# An antibody Fv against Galdieria cytochrome c oxidase assembly factor 5

An arginine projects from a helix of the target, cytochrome c oxidase assembly factor 5 from Galdieria, and both chains of the antibody Fv meet around it. Every structure and binding outcome here is a computed prediction, with nothing measured.

Target: MGKSCKGLFDELVRCLSNSDCVKNHPDRKTALKDCAKSNGSDVSDYCKGVRDSYYKCRRAAFDMRKRISGVPGY

Starting Fv: VH: EVHLLESGGNLVQPGGSLRLSCAASGFTSSDSLMSWVRQAPGKGLEWVSGVLLDRGITDYADAVKGRFTITRDNSKNTLYLQMNSLRAEDTAIYYCAKFYVYSVFDDSDSWGQGTLVTVSS VL: DIQMTQSPSSLSASVGDRVTITCQASQDTNFFLAWYQQKPGKAPELRIYDDSLLNTGVPSRFSGSGSGTDFTFTISSLQPEDIATYYCQQLKRFPLTFGPGTKVDIK

The two are predicted to dock like this:
């Protein structure tokens, strides 16, 4: 069983909230949104890995169901 | 900020064709889904067609399959809907919409103001 | 295809009332559920995305809850400007189906 996308989302919120990017962000309302896009050192490599896992989780859940129903090889 | 502007809506006879355009301006959005959504007078929203921009995967609602074709021109940042074999039930306001389906914390969906297609004798 | 239903189809409530709209999906939508507000003559506007996340600039009286197949949209204190039709939408897979809508009016 793959990890729940909700679980990855929750971990991403936690690790971003502890990042320098969020801690130093000028606007608390947009901090998580803006810092989720960071490729700089103000977000840890661990947290970037969680972000990548979350992205893959959402893509896989979406793509697999459509691909199965429309198998083109036949 | 992404801004969407639809054009090409018109009055046509049954069996006719139209091409709708959706010009997009603003942020690059390779990780988003562009769609056409229609709304018949007094009715609800109906998803018509869409394209996942990062892979070019497209699909259509059953009601329009084989008659409508979604395409895009990345150089003009423009989405098209070619509508053939039009029927009275295709009469609707057609919206262009951009959805973020796998971007993180991205709440900036966009909708155009719509373009009216009327299919009538 | 994932079928979407909404309840009720319409409602009337007083200013200040708590309003609750439900949405059901025929299949698990796996964190891909959105809620839109559409005022007469206007394009829809996103209010809630990813099941429960509030869109930027949306008043805090709006909230979304639920997961999987059963979802609730709540207006904690209905205001006159909230007169609209509300739609849920699943974005898990094509076709990206909408619920039939819930019309909200003030008594």
């Amino acid at each position: 069983m793959g990890k729940s996308c909700k679980g990855l989302f929750d971990e991403l919120v936690r690790c971003l909230s502890n990042s320098d990017c969020v801690k130093n962000h000028p606007d608390r309302k947009t901090a998580l949104k803006d810092c989720a896009k960071s490729n700089g050192s103000d977000v840890s490599d661990y947290c970037k890995g969680v972000r990548d896992s979350y992205y893959k989780c959402r893509r896989a859940a979406f793509d697999m169901r459509k691909r199965i129903s429309g198998v083109p090889g036949y | 900020e992404v801004h969407l502007l639809e054009s090409g809506g018109n009055l046509v006879q049954p069996g006719g064709s139209l091409r709708l355009s959706c010009a997009a301006s603003g942020f690059t959005s390779s990780d988003s889904l562009m769609s056409w959504v229609r709304q018949a007078p007094g009715k609800g929203l109906e998803w018509v067609s869409g394209v996942l921009l990062d892979r070019g995967i497209t699909d259509y609602a059953d009601a329009v399959k084989g008659r409508f074709t979604i395409t895009r021109d990345n150089s003009k940042n423009t989405l098209y809907l070619q509508m053939n074999s039009l029927r009275a039930e295709d009469t609707a306001i057609y919206y262009c919409a951009k959805f973020y389906v796998y971007s993180v914390f991205d709440d900036s969906d966009s909708w155009g103001q719509g373009t009216l297609v009327t299919v009538s004798s | 295809d994932i079928q979407m239903t909404q309840s009720p189809s319409s409602l009337s409530a007083s200013v200040g009332d708590r309003v609750t709209i439900t949405c059901q999906a025929s299949q698990d939508t796996n964190f891909f559920l959105a809620w839109y507000q559409q005022k007469p003559g206007k394009a829809p506007e996103l209010r809630i995305y990813d099941d429960s996340l509030l869109n930027t600039g949306v008043p805090s009286r709006f909230s979304g809850s639920g997961s999987g197949t059963d979802f609730t949209f709540t207006i904690s204190s209905l205001q006159p400007e909230d007169i609209a039709t509300y739609y849920c939408q699943q974005l898990k897979r094509f076709p990206l189906t909408f619920g039939p809508g819930t019309k909200v009016d003030i008594k």

That arginine is Arg58. To one side lies a greasy helical face with Phe9, Leu12 and Ala36, and to the other a loop carrying Phe62, Asp63 and Met64. Antibody residues are marked HC (heavy chain) or LC (light chain) and numbered sequentially along each; unmarked residues are the target's. Each mutant is built on, and compared with, the best design so far, the incumbent.

## The rim and the helical face

The first mutant has leucine in place of HC Asp106, tyrosine for LC Asn30, aspartate for LC Leu91 and alanine for LC Lys92. HC Asp106 has no steady contact, and the others only graze Cys5, Ala61 or Phe62. The set is worth a look because it greatly impairs predicted binding. No reliable pose emerges, and such light contacts do not explain so large a loss.

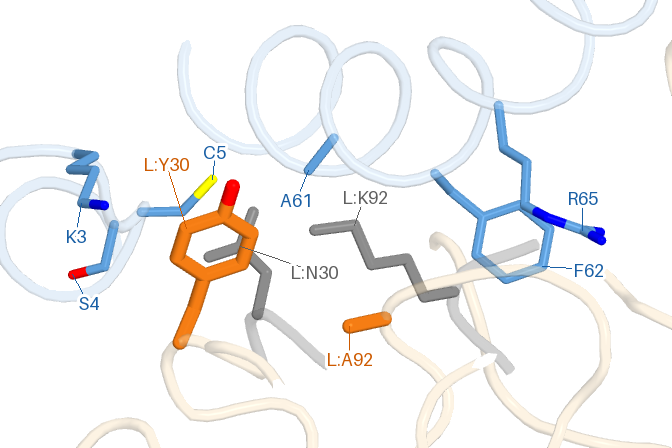
Tyrosine for LC Asn30 and alanine for LC Lys92 near Cys5, Ala61 and Phe62, with old side chains gray, new ones orange and target residues blue. Dashes in these pictures mark polar contacts in a single prediction; some don't hold up in repeat predictions, and the text doesn't count them.

Next, aspartate replaces HC Phe105, which lies against Phe9, Leu12, Val13, Leu16 and Ala36. With it come tyrosine for the non-contacting LC Gln27, tryptophan for LC Lys92 and tyrosine for LC Arg93, near Arg65. The predicted call is reduced binding. The pose is uncertain, but burying a carboxylate among hydrocarbon side chains is probably costly.

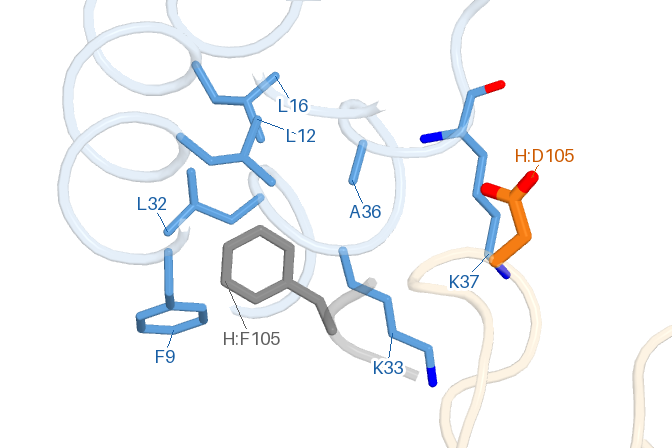
Aspartate for HC Phe105, laid onto the earlier design's pose, near Phe9, Leu12, Leu16 and Ala36.

## Around Arg58 and its neighbours

Tryptophan in place of LC Asp50, the salt-bridge partner of Arg58, comes with alanine for HC Arg55, which rests on Arg59. Glutamate replaces HC Ser108 and tyrosine LC Leu96, which brush Lys33 and Phe62 respectively. The outcome is a less stable modelled complex. With no dependable pose, I can only suspect that Arg58 misses its countercharge.

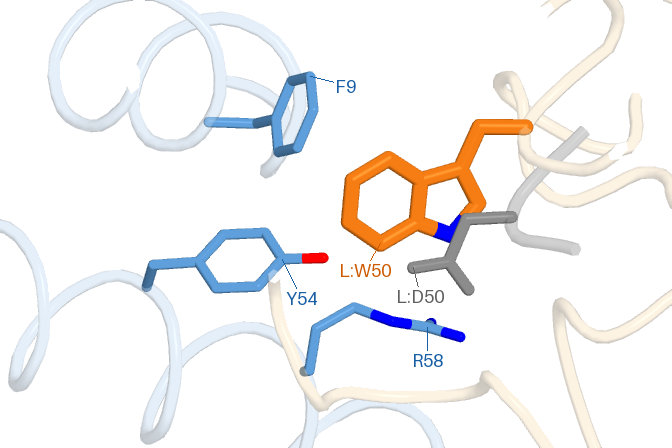
Tryptophan for LC Asp50 beside Phe9, Tyr54 and Arg58.

HC Tyr102 lies across Tyr55, Arg58 and Arg59, hydrogen bonding to the last. Here it becomes asparagine, alongside phenylalanine for HC Arg55, glycine for LC Leu53 (on Phe9) and leucine for LC Phe94 (on Phe62). The notable result is impaired predicted binding. The placement is unresolved, though asparagine and glycine would both give up packing surface.

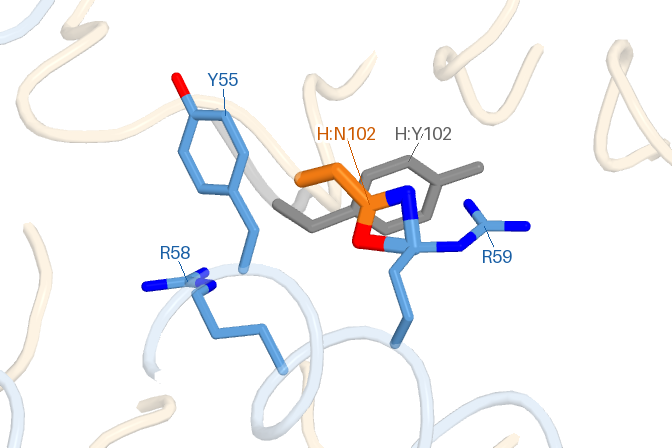
Asparagine for HC Tyr102 near Tyr55, Arg58 and Arg59.

Now glutamate takes the place of HC Phe105 on the greasy face, with isoleucine for LC Leu53 and leucine for both LC Arg93 and LC Phe94. The prediction calls for weaker binding and offers no trustworthy pose. Glutamate reaches further than aspartate, but presumably brings the same unwelcome charge.

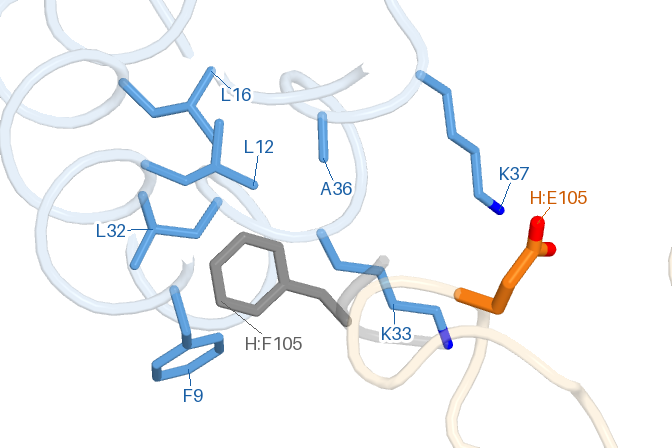
Glutamate for HC Phe105, laid onto the earlier design's pose, near Phe9, Leu12, Leu16 and Ala36.

Arginine in place of HC Tyr102 is combined with leucine for HC Asp54, which pairs with Arg59, and isoleucine for LC Phe94. Proline replaces LC Phe32, which touches Arg58, Ala61 and Phe62. Together they destabilize the computed complex. No pose is convincing, but adding a cation and removing an anion beside the target's arginines looks unfavorable.

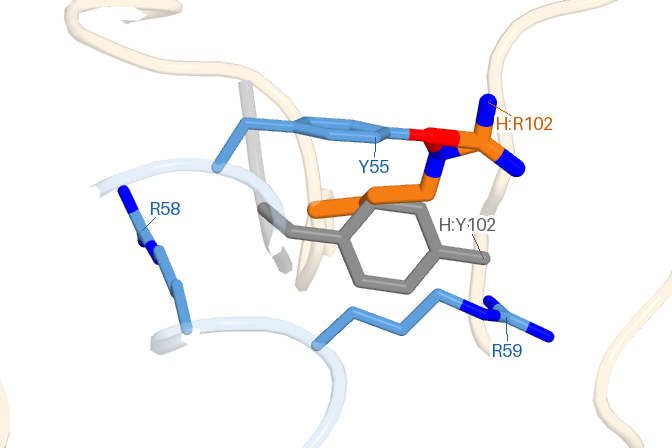
Arginine for HC Tyr102 near Tyr55, Arg58 and Arg59.

## The face opposite HC CDR3

Glutamine replaces HC Phe105 among the target's leucines, and tryptophan replaces HC Asp54 beside Arg59. Histidine stands in for the non-contacting HC Asp59, and lysine for LC Arg93. This mutant merits attention because predicted binding suffers. Its pose is unsettled, but it suggests that even uncharged polarity is unwelcome at HC 105.

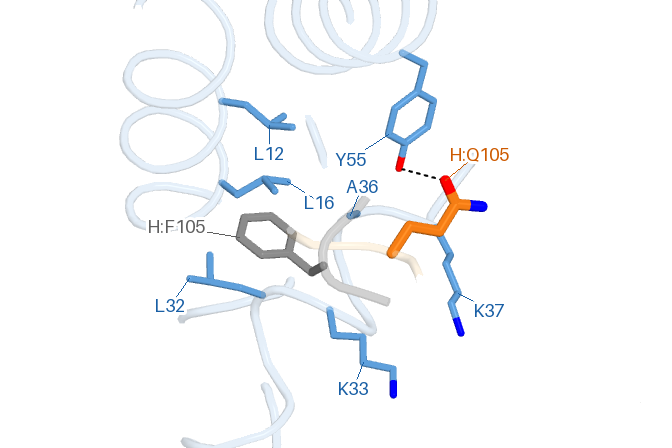
Glutamine for HC Phe105 near Leu12, Leu16, Leu32 and Ala36.

Next comes tryptophan in place of HC Val104, which sits on Tyr54, with serine for HC Tyr102 and tryptophan for LC Arg93. Tyrosine replaces LC Phe31, which touches Lys6 and Phe9 and makes a backbone hydrogen bond to Arg58. The computed verdict is reduced binding, without a credible pose. Serine removes a broad ring, while tryptophan may crowd the space valine fills.

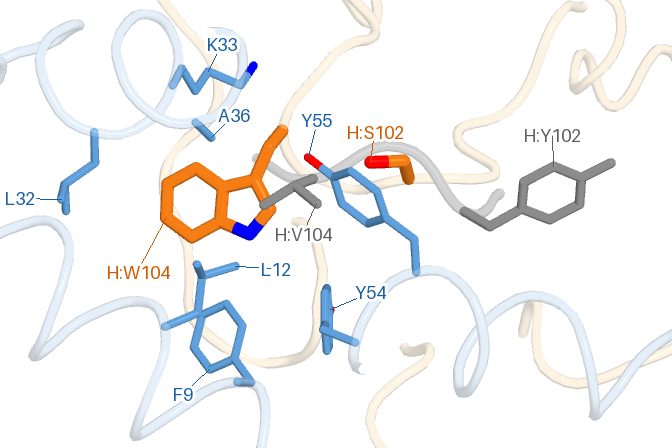
Tryptophan for HC Val104 and serine for HC Tyr102, with Phe9, Leu32, Tyr54 and Tyr55.

Leucine now takes over from HC Phe105 on the helical face, and alanine from LC Asn55, which has no steady contact. Arginine replaces LC Lys92, which grazes Ala61 and Phe62, and serine replaces LC Arg93, near Arg65. The outcome is a more stable predicted complex, and this mutant becomes the incumbent.

HC Leu105 packs on Leu32 and Ala36, keeping that contact nonpolar. LC Arg92 hydrogen bonds to the backbone of Ala61 and pairs main chain to main chain with Asp63, while LC Ser93 rests on Asp63 and removes a like-charge encounter. A better seat on the loop may explain the gain, though no mutation is isolated.

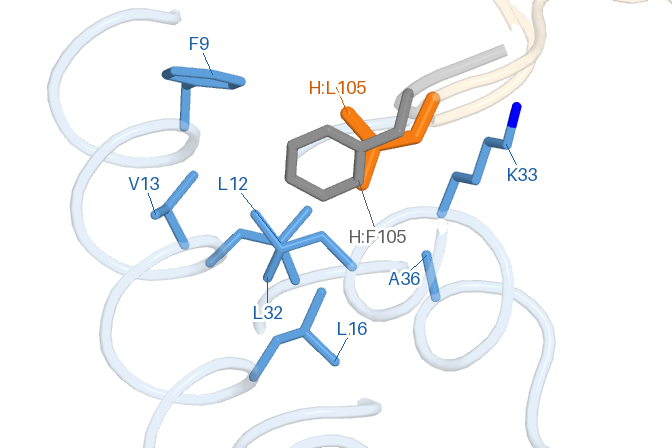
Leucine for HC Phe105 among Phe9, Leu12, Leu32 and Ala36.

## The Phe62 loop and the flanking helices

In this incumbent HC Leu52 touches Phe62 and Met64, HC Asp54 and HC Asp59 pair with Arg59 and Arg65 respectively, and LC Thr56 hydrogen bonds to Lys33. Tryptophan goes in place of the leucine, glutamate of each aspartate, and asparagine of the threonine. The combination is instructive because it severely impairs predicted binding. No firm pose remains; since the charges are conserved, added bulk is a plausible cause.

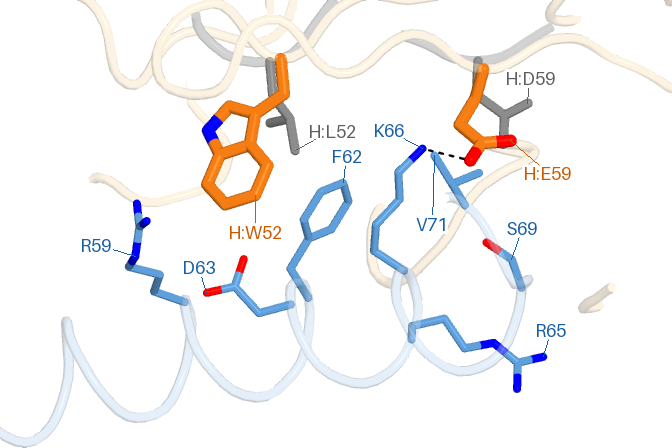
Tryptophan for HC Leu52 and glutamate for HC Asp59, near Arg59, Phe62 and Arg65.

Glutamine then replaces HC Tyr102, which now also reaches Phe62, and tryptophan replaces HC Val104, on Arg51, Tyr54 and Tyr55. Tryptophan for LC Thr56, by Lys33, and tyrosine for LC Leu96, on Phe62, complete the mutant. The predicted call is much weaker binding. The pose is again indeterminate, but losing the ring at HC 102 while enlarging other contact residues probably spoils the fit.

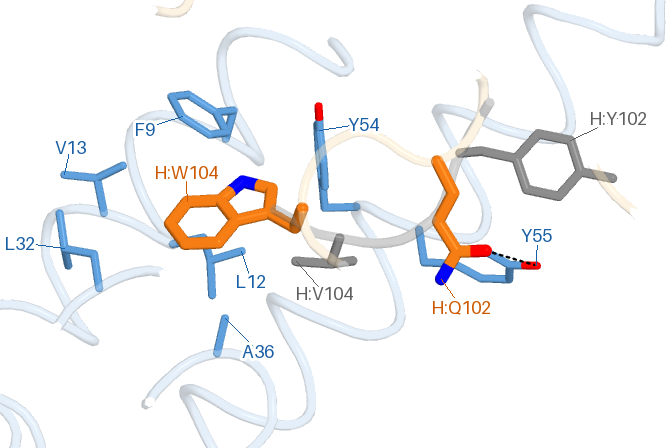
Tryptophan for HC Val104 and glutamine for HC Tyr102, with Phe9, Leu12, Tyr54 and Tyr55.

The next mutant has aspartate in place of LC Asn30, which skims Ser4, Cys5, Arg58 and Ala61, and isoleucine for LC Phe31, on Lys6 and Phe9. Threonine replaces HC Ile57, on Met64, and alanine replaces LC Phe94, on Phe62 and Met64. The modelled complex comes out far more stable, and all four mutations are carried forward.

LC Asp30 hydrogen bonds to Ser4 and the Cys5 backbone at the start of a helix, where an acid is generally welcome. LC Ile31 adds Tyr54 to its packing, though the backbone bond to Arg58 goes. LC Ala94 gives up Phe62 but keeps the main-chain bond to Asp63. Both it and HC Thr57 still touch Met64, now joined by HC Leu33 and HC Asp59, and HC Asp31 pairs with Arg59. Smaller side chains may let the surfaces settle together.

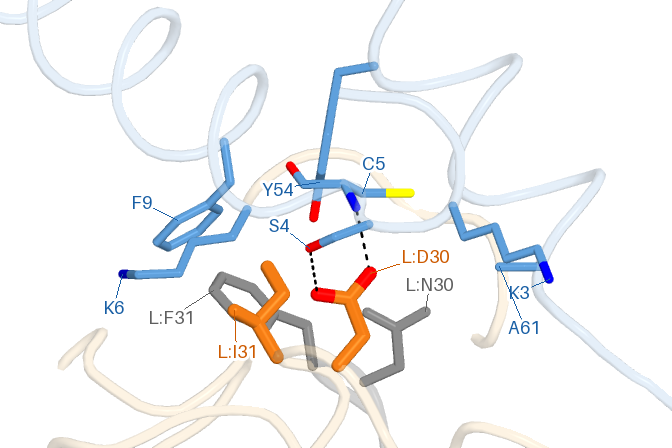
Isoleucine for LC Phe31 and aspartate for LC Asn30, against Ser4, Cys5, Lys6, Phe9 and Tyr54.

Valine in place of HC Leu33, on Met64, comes with glutamate for HC Tyr100, which brushes Arg58. Glycine replaces HC Ser103, whose backbone bonds to Arg58, and alanine the non-contacting LC Asp51. These deserve a look because they improve predicted binding, giving a new incumbent.

HC Val33 touches both Phe62 and Met64, and HC Thr57 trades packing on Met64 for a hydrogen bond to its backbone. HC Asp31 loses its salt bridge. HC Glu100 and HC Gly103 only skim Arg58, so a snugger loop is my tentative explanation.

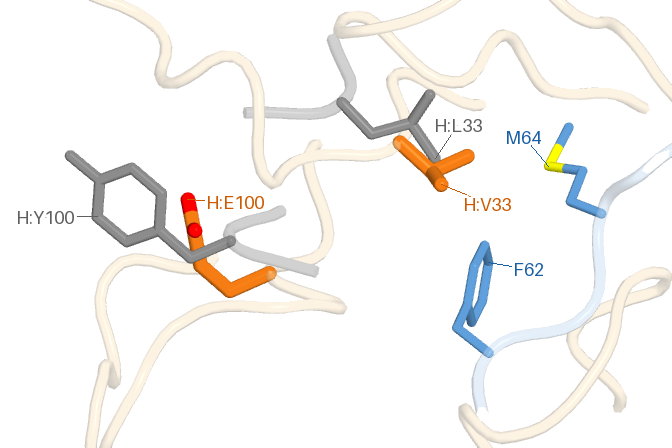
Valine for HC Leu33 and glutamate for HC Tyr100, with Phe62 and Met64.

Phenylalanine returns in place of LC Ala94, by Asp63 and Met64, with glycine for LC Ser93, now only brushing the loop. Lysine replaces HC Arg55, near Arg59, and isoleucine the non-contacting HC Thr28. The computed call is essentially no change, so the incumbent stays. The ring regains Phe62 and the lysine reaches Met64, but HC Val33 and the HC Thr57 hydrogen bond disengage, perhaps cancelling the benefit.

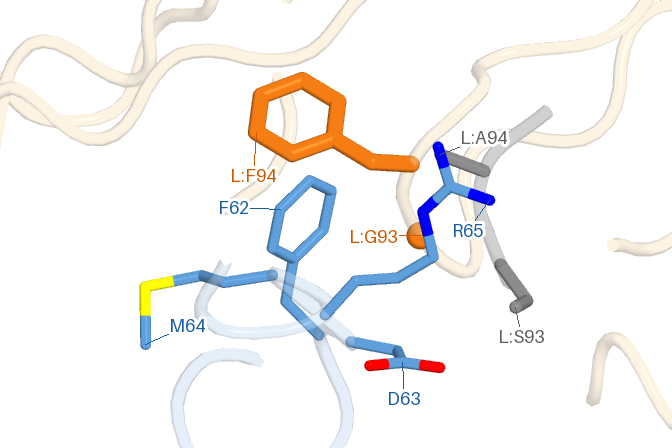
Phenylalanine for LC Ala94 and glycine for LC Ser93, along Phe62, Asp63 and Met64.

## The arginines and the adjoining loop

Arginine replaces both HC Asp54, the partner of Arg59, and LC Phe32, on Cys5, Arg58 and Ala61. Lysine for HC Arg55 and alanine for HC Gly103, beside Arg58, accompany them. The outcome leaves the predicted complex about as stable, and nothing is adopted. Both new arginines face like charges, yet HC Arg54 hydrogen bonds to Tyr55, and the backbones of HC Tyr102 and HC Ala103 bond to Arg58. These may compensate; the Arg59 salt bridge appears dispensable here.

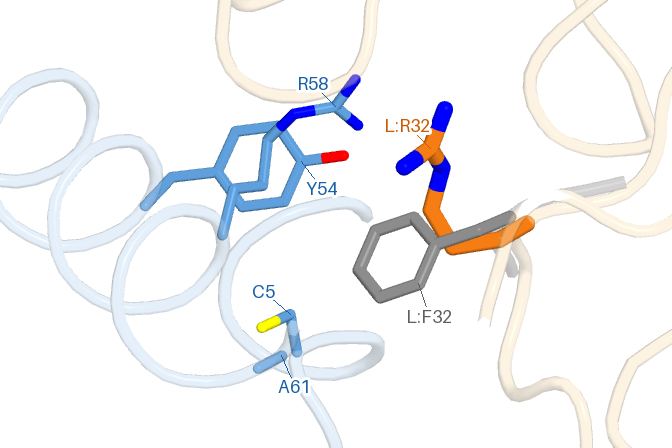
Arginine for LC Phe32 near Cys5, Tyr54, Arg58 and Ala61.

Leucine goes in place of LC Asp50, which touches Phe9 and pairs with Arg58, and of HC Glu100, at the fringe of Arg58. Phenylalanine replaces HC Leu52, on Phe62, and aspartate the non-contacting HC Gly56. This set is of interest because it impairs predicted binding. LC Leu50 keeps Phe9 but forfeits the salt bridge, and HC Phe52 adds Met64 while HC Val33 and HC Thr57 lose their loop contacts. New salt bridges to Lys37 and Arg67 apparently cannot make up for stripping the acids from around Arg58.

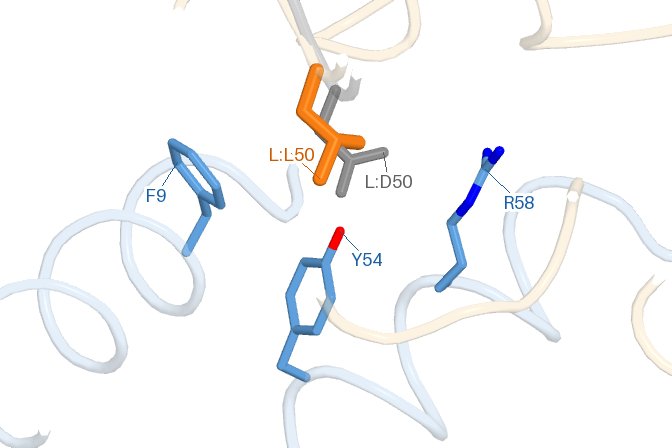
Leucine for LC Asp50 beside Phe9, Tyr54 and Arg58.

Leucine in place of LC Ala94, by Asp63 and Met64, comes with lysine for HC Arg55, isoleucine for the non-contacting LC Thr29 and threonine for LC Ser52, which grazes Phe9. The predicted call is no real change. LC Leu94 reaches Phe62 but loses Asp63 and Met64, and HC Val33 and HC Thr57 again let go. Bulk here seems merely to exchange contacts.

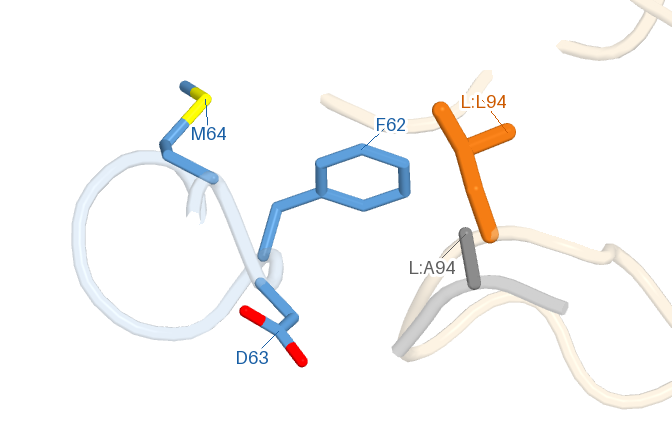
Leucine for LC Ala94 beside Phe62, Asp63 and Met64.

## What the site asks for

The best design is the incumbent that introduced HC Val33, carrying all three adopted sets of mutations. It has a confidently modelled interface and is predicted to bind far better than the start.

Final Fv: VH: EVHLLESGGNLVQPGGSLRLSCAASGFTSSDSVMSWVRQAPGKGLEWVSGVLLDRGTTDYADAVKGRFTITRDNSKNTLYLQMNSLRAEDTAIYYCAKFEVYGVLDDSDSWGQGTLVTVSS VL: DIQMTQSPSSLSASVGDRVTITCQASQDTDIFLAWYQQKPGKAPELRIYDASLLATGVPSRFSGSGSGTDFTFTISSLQPEDIATYYCQQLRSAPLTFGPGTKVDIK

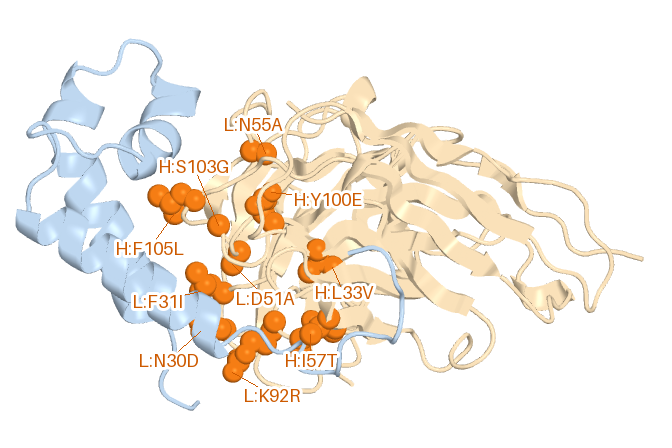
The whole final complex, target pale blue and binder pale orange, with side chains that differ from the start as orange spheres.

Because mutations came in groups, each preference is an inference. Around Arg58, the predictions favor an acid at LC 50, tyrosine at HC 102 across Tyr55, Arg59 and Phe62, and a compact valine at HC 104. The Phe9 face suits nonpolar side chains, with leucine at HC 105 and isoleucine at LC 31, while aspartate at LC 30 meets Ser4 and Cys5. Along the Phe62 loop, they favor backbone hydrogen bonds from LC Arg92, LC Ala94 and HC Thr57, with modest hydrophobic residues at HC 33, HC 52 and LC 96. Larger residues at LC 94 are tolerated without gain.

The predictions argue against polar residues at HC 105, losing the ring at HC 102 or the acid at LC 50, and aromatic bulk at HC 52, HC 104 or LC 96.